User: The target is a DUF1330 domain-containing protein from Pseudomonadota: MSAFVVALARIDINNRNLQTYIKKSEKLAEEYGGQYIIRGPSDTIIEGDYLIDRSLVVLEFTTLAKAESFFFSDSYQKEIKPLRAGTGIYDVAIYEAP

The starting binder is a nanobody, numbered sequentially along its chain: QVQLQESGGGLVQAGGSLRLSCAASGGTLSTYTVAWFRQAPGKAREFAAGIIWSTGRTDYEDSVKGRFTISRDNAKNTMYLQMNSLKPEDTAVYYCAASTVSSLYYARNENLLDYWGKGTQVTVSS

Where do they meet?

Expert: The target site comprises helical residues Q19, I22, K23 and E26, strand residues Y36, R39 and G40, and loop residues I13, N14 and P41. The nanobody reaches it through CDR3, combining hydrophobic packing with hydrogen bonds and a salt bridge. All structures and binding outcomes here are computed, and none has been measured.

User: What does S102D, in the binder's CDR3, do?

Expert: It is predicted to impair binding severely. S102 hydrogen-bonds to target E26 through both backbone and side chain, whereas the variant has no reliable placement on the target. Aspartate probably fails because it replaces a hydrogen-bond donor with a negative charge beside another. The starting design remains the current lead.

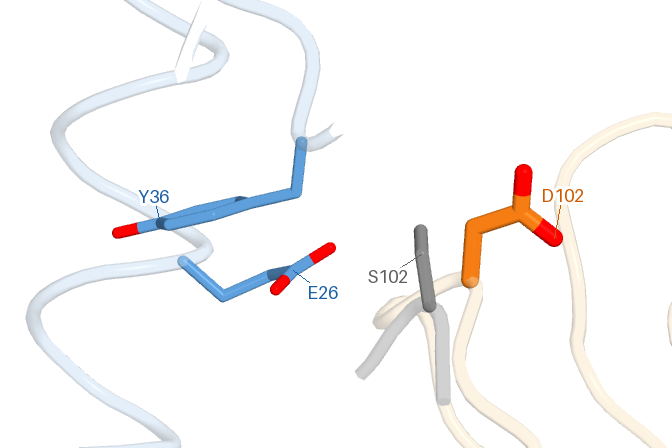
S102D is overlaid on the earlier pose near target E26 and Y36, with the old side chain gray, the new one orange and target residues blue. In every panel, a dashed line is a polar contact in that particular model; the discussion ignores those that don't recur across predictions.

User: How about R57S in CDR2, with V101E and Y106I in CDR3?

Expert: The modelled interaction gets much weaker, so these are dropped. R57 only grazes target D43, but V101 rests on I22 and K23, and Y106 on I13, I22 and R39. No dependable complex emerges to show new contacts. Putting charge against I22 or removing the broad ring could each be costly.

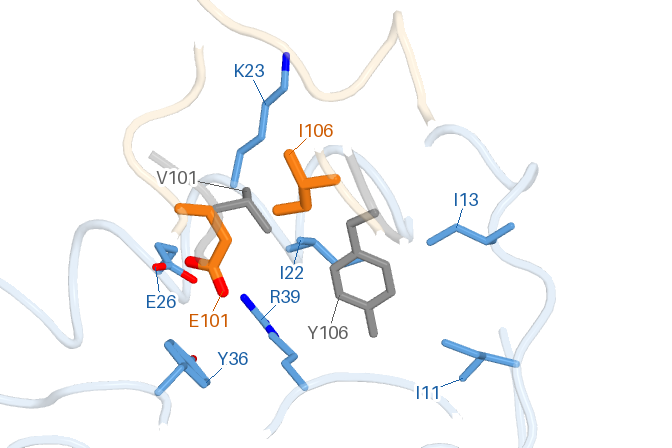
V101E and Y106I are overlaid on the earlier pose near target I13, I22, K23 and R39.

User: And V101L, Y106F and N111G, all in CDR3?

Expert: This design is expected to enhance affinity and becomes the current lead. The longer L101 keeps target I22 and K23 and also reaches E26. F106 covers I13, I22 and R39 as tyrosine did, suggesting that the hydroxyl is dispensable. G111 retains the backbone hydrogen bond to K23, which needs no side chain. The gain belongs to the set, and comes despite losing the bonds from the S102 side chain to E26 and from S103 to the R39 backbone.

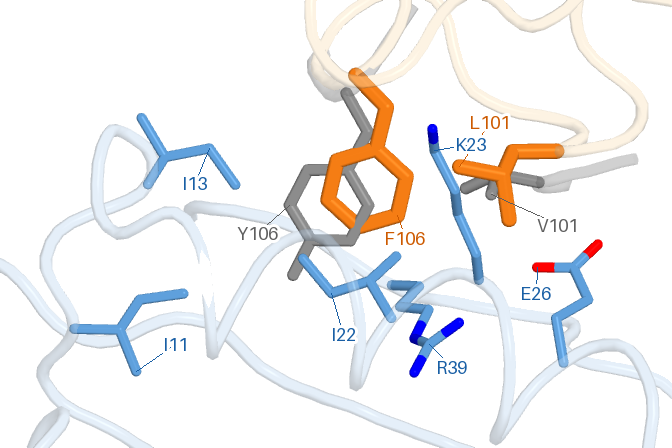
Y106F and V101L are shown with target I13, I22, K23 and E26.

User: What follows from Y105L, G111D and L112Y in the same loop?

Expert: The calculation strongly disfavors them. In the current lead, Y105 lies against target I13 and P41, G111 bonds to K23, and L112 nestles among I13, Q19, I22 and K23. The variant's position is uncertain, but tyrosine may crowd the space at 112, while leucine offers less flat surface at 105.

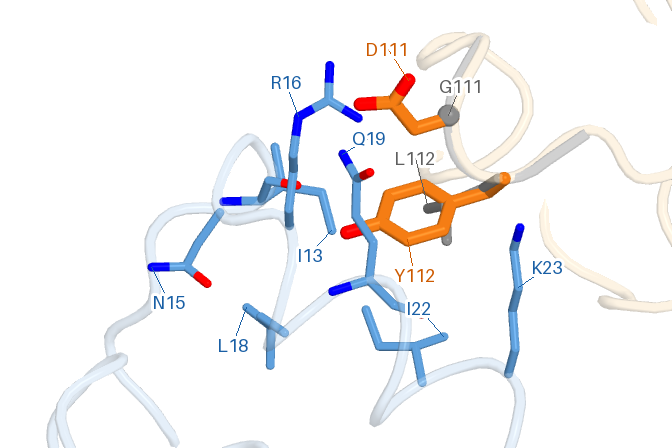
L112Y and G111D are overlaid on the earlier pose near target I13, Q19, I22 and K23.

User: What about R57G, S103G and L112I?

Expert: Together they are expected to reduce affinity sharply. Binder R57 has no lasting target contact, and S103 just brushes R39. With no trustworthy new arrangement, the cause is open: glycines may loosen the loops, or isoleucine, branching nearer the backbone, may fit leucine's space poorly.

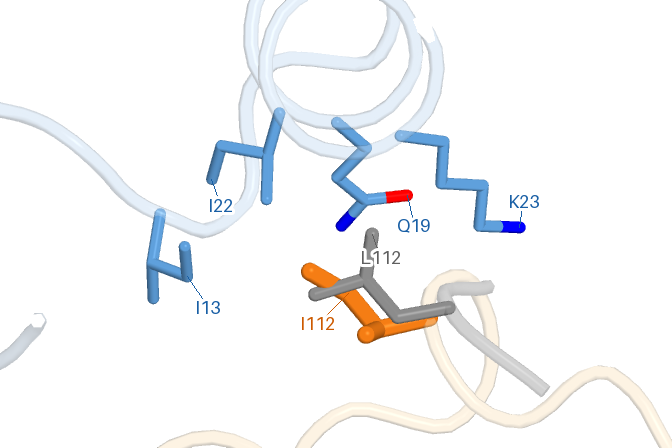
L112I is shown with target I13, Q19, I22 and K23.

User: Suppose the substitutions are R57D, L101I and S103D?

Expert: Binding is predicted to suffer greatly, and the nanobody finds no convincing placement. Isoleucine might not reproduce the way L101 spans target I22, K23 and E26. D103 could in principle pair with R39, but added negative charge may also repel nearby E26.

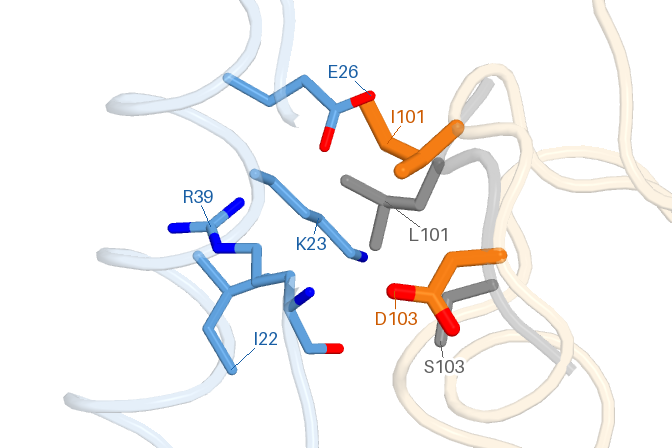
L101I and S103D are overlaid on the earlier pose near target I22, K23, E26 and R39.

User: How do F106S, N109K and G111N fare?

Expert: The modelled interaction weakens greatly, leaving no clear bound geometry. Serine cannot replace the F106 ring over target I13, I22 and R39. Binder N109 hydrogen-bonds to N14 and Q19, which the longer, charged lysine may not manage. G111N restores a starting residue that already bonded to K23, so it seems the least likely cause.

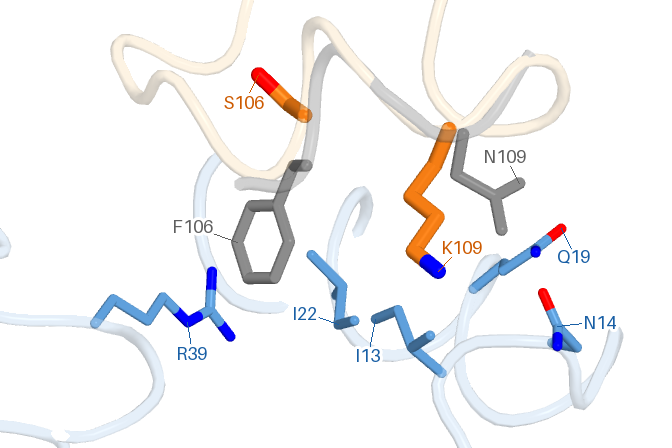
F106S and N109K are overlaid on the earlier pose near target I13, N14, Q19, I22 and R39.

User: What happens with S103F, Y105L and L112V?

Expert: This combination is heavily disfavored by the calculation, and its contacts cannot be established. Phenylalanine adds bulk where a small serine skims target R39. The other substitutions shrink side chains that both touch I13, so crowding and lost packing are both plausible.

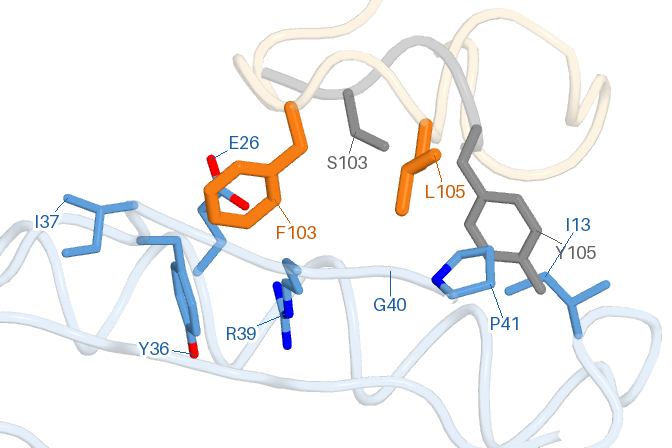
Y105L and S103F are overlaid on the earlier pose near target I13, R39, G40 and P41.

User: And L101N, Y105L and L112H?

Expert: A large loss of affinity is expected, with no settled complex. Both leucines pack against target I22 and K23, and polar replacements probably suit those hydrocarbon surfaces poorly. The ring against P41 also disappears, so no single substitution can be blamed.

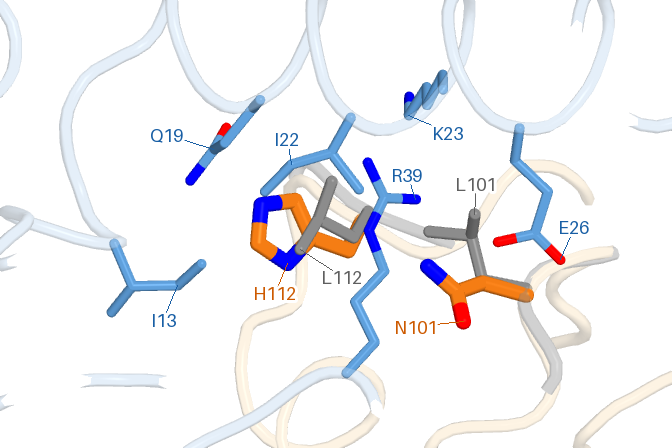
L101N and L112H are overlaid on the earlier pose near target I13, I22, K23 and E26.

User: What does L112R do alone?

Expert: It is predicted to impair binding drastically. Leucine fits among target I13, Q19, I22 and K23, while the arginine variant cannot be placed reliably. Its long, positive side chain probably suits neither the isoleucines nor the neighboring lysine. Here the loss traces directly to position 112.

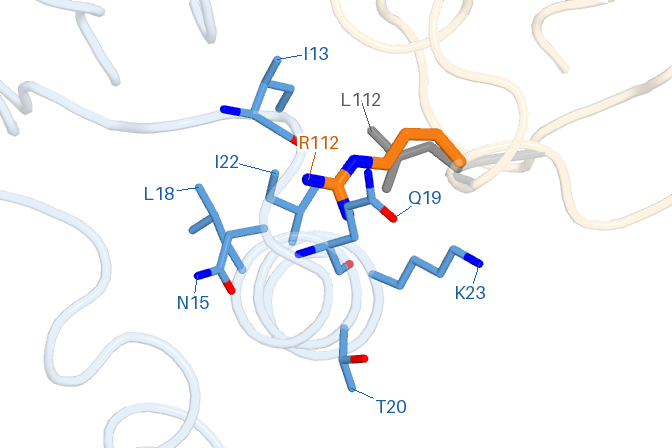
L112R is overlaid on the earlier pose near target I13, Q19, I22 and K23.

User: How about S102L, Y105H and L112I?

Expert: The calculation disfavors this design by a wide margin and leaves its binding geometry unresolved. S102 has only a light contact with target E26 in the current lead, but leucine would put a bulky, nonpolar group beside that acid. Histidine offers I13 and P41 a smaller, more polar ring, and isoleucine again reshapes position 112. Any of these could contribute.

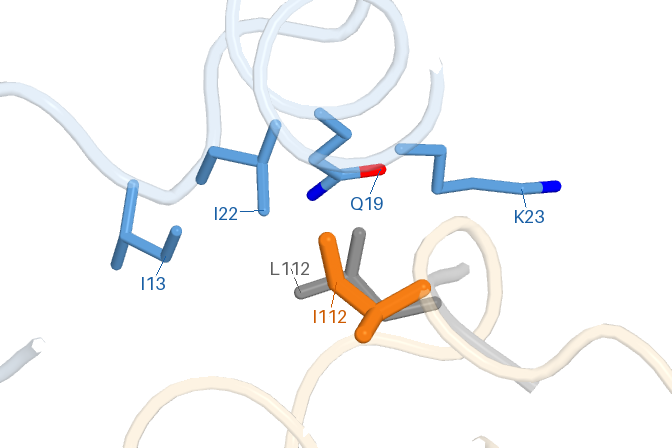
L112I is drawn beside target I13, Q19, I22 and K23.

User: What comes of N109Y, L112W and D114W?

Expert: The modelled interaction becomes far weaker, with no credible placement. Binder D114 forms a salt bridge with target K23 that tryptophan cannot make, and W112 may overfill leucine's space. N109Y replaces the partner of N14 and Q19, but its own effect is hidden in this group.

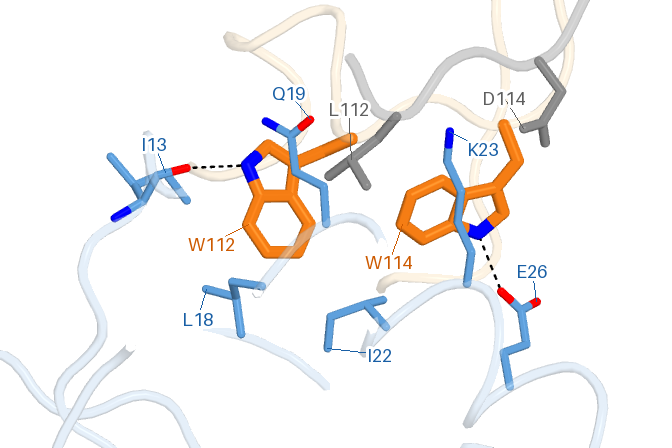
L112W and D114W are shown with target I13, Q19, I22 and K23.

User: And R57F, Y105I and L112H?

Expert: These are expected to reduce affinity substantially. Binder R57 holds no persistent contact, and the variant gives no firm new ones. Suspicion falls more naturally on losing the Y105 ring against target I13 and P41, or on placing polar histidine beside I22.

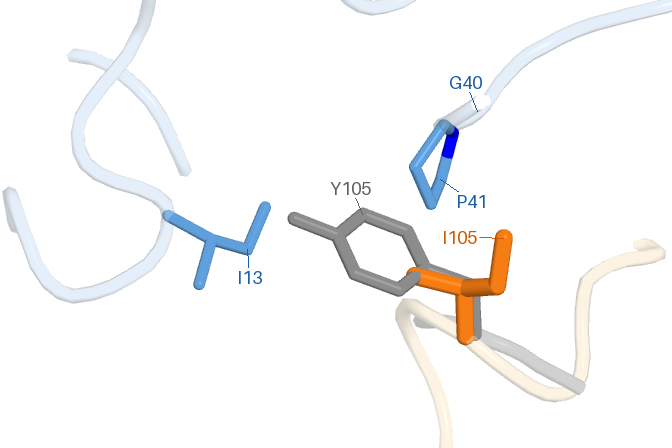
Y105I is overlaid on the earlier pose near target I13, G40 and P41.

User: What about Y32N in CDR1, with F106L and G111N?

Expert: Predicted binding is much poorer, and no dependable arrangement appears. Binder Y32 does not regularly touch the target, and position 111 bonds through its backbone. F106L is therefore the likeliest cause, though not isolated: leucine is hydrophobic but may cover I13, I22 and R39 less well than a ring.

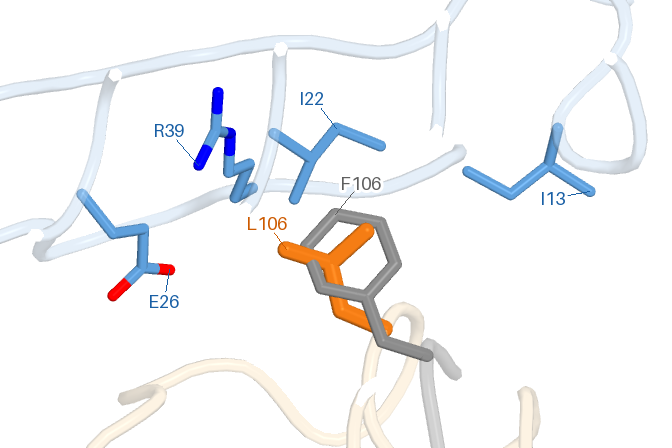
F106L is shown with target I13, I22, E26 and R39.

User: What does N109Y do by itself?

Expert: It is predicted to improve binding and joins the current lead. Asparagine's hydrogen bonds to target N14 and Q19 give way to tyrosine packing against I13 and N14. Covering more of that hydrophobic isoleucine apparently outweighs the lost bonds. This also points to the tryptophans as the trouble in the earlier combination.

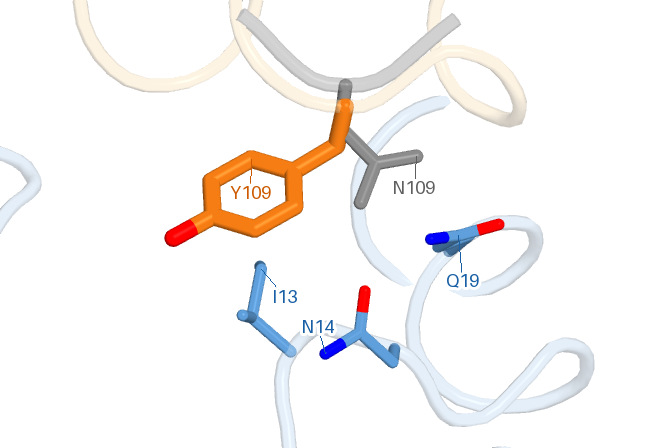
N109Y is shown with target I13, N14 and Q19.

User: How do Y32N, I52L in CDR2 and T100P in CDR3 fare?

Expert: The modelled interaction gets stronger, and all are kept. Positions 32 and 52 have no consistent target contact before or after, and P100 gains only a glancing one with E26, so their contacts explain little. Elsewhere, the S102 side chain bonds to E26 again and S103 to the R39 backbone, while L101 leaves I22. Proline may stiffen CDR3 in a useful shape, but no design separates these substitutions.

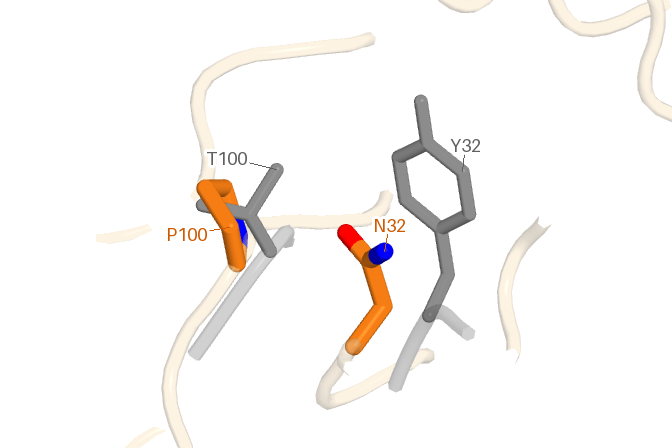
T100P and Y32N are shown, with no target residue close enough to draw.

User: Which design is best overall, and what does this target want?

Expert: The best carries Y32N, I52L, T100P, V101L, Y106F, N109Y and N111G. It has a confidently modelled interface and is expected to bind far better than the start.

Its sequence is: QVQLQESGGGLVQAGGSLRLSCAASGGTLSTNTVAWFRQAPGKAREFAAGILWSTGRTDYEDSVKGRFTISRDNAKNTMYLQMNSLKPEDTAVYYCAASPLSSLYFARYEGLLDYWGKGTQVTVSS

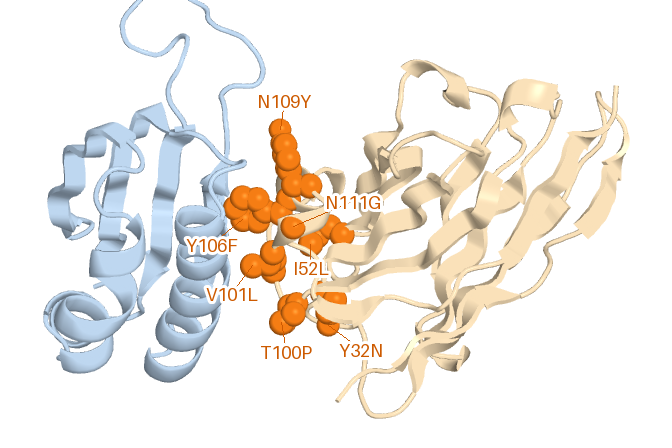
The final complex shows the target in pale blue, the binder in pale orange and side chains that differ from the start as orange spheres.

The predictions favor hydrophobic CDR3 side chains gathered around target I13 and I22. These are aromatic rings at binder 105, 106 and 109, and leucine at 112. Y105 also covers G40 and P41, F106 meets R39, and leucine at 101 lies along K23 and E26.

Around that core, they favor small hydrogen-bonding serines at 102 and 103, facing E26 and the R39 backbone. Target K23 is held by the backbone of G111 and the negative charge of D114.

The clearest things to avoid are aspartate at 102 and arginine at 112, each strongly disfavored alone. Designs that remove the ring at 105 or 106, or otherwise replace L112, also fare badly in the predictions, although that evidence comes from combined substitutions.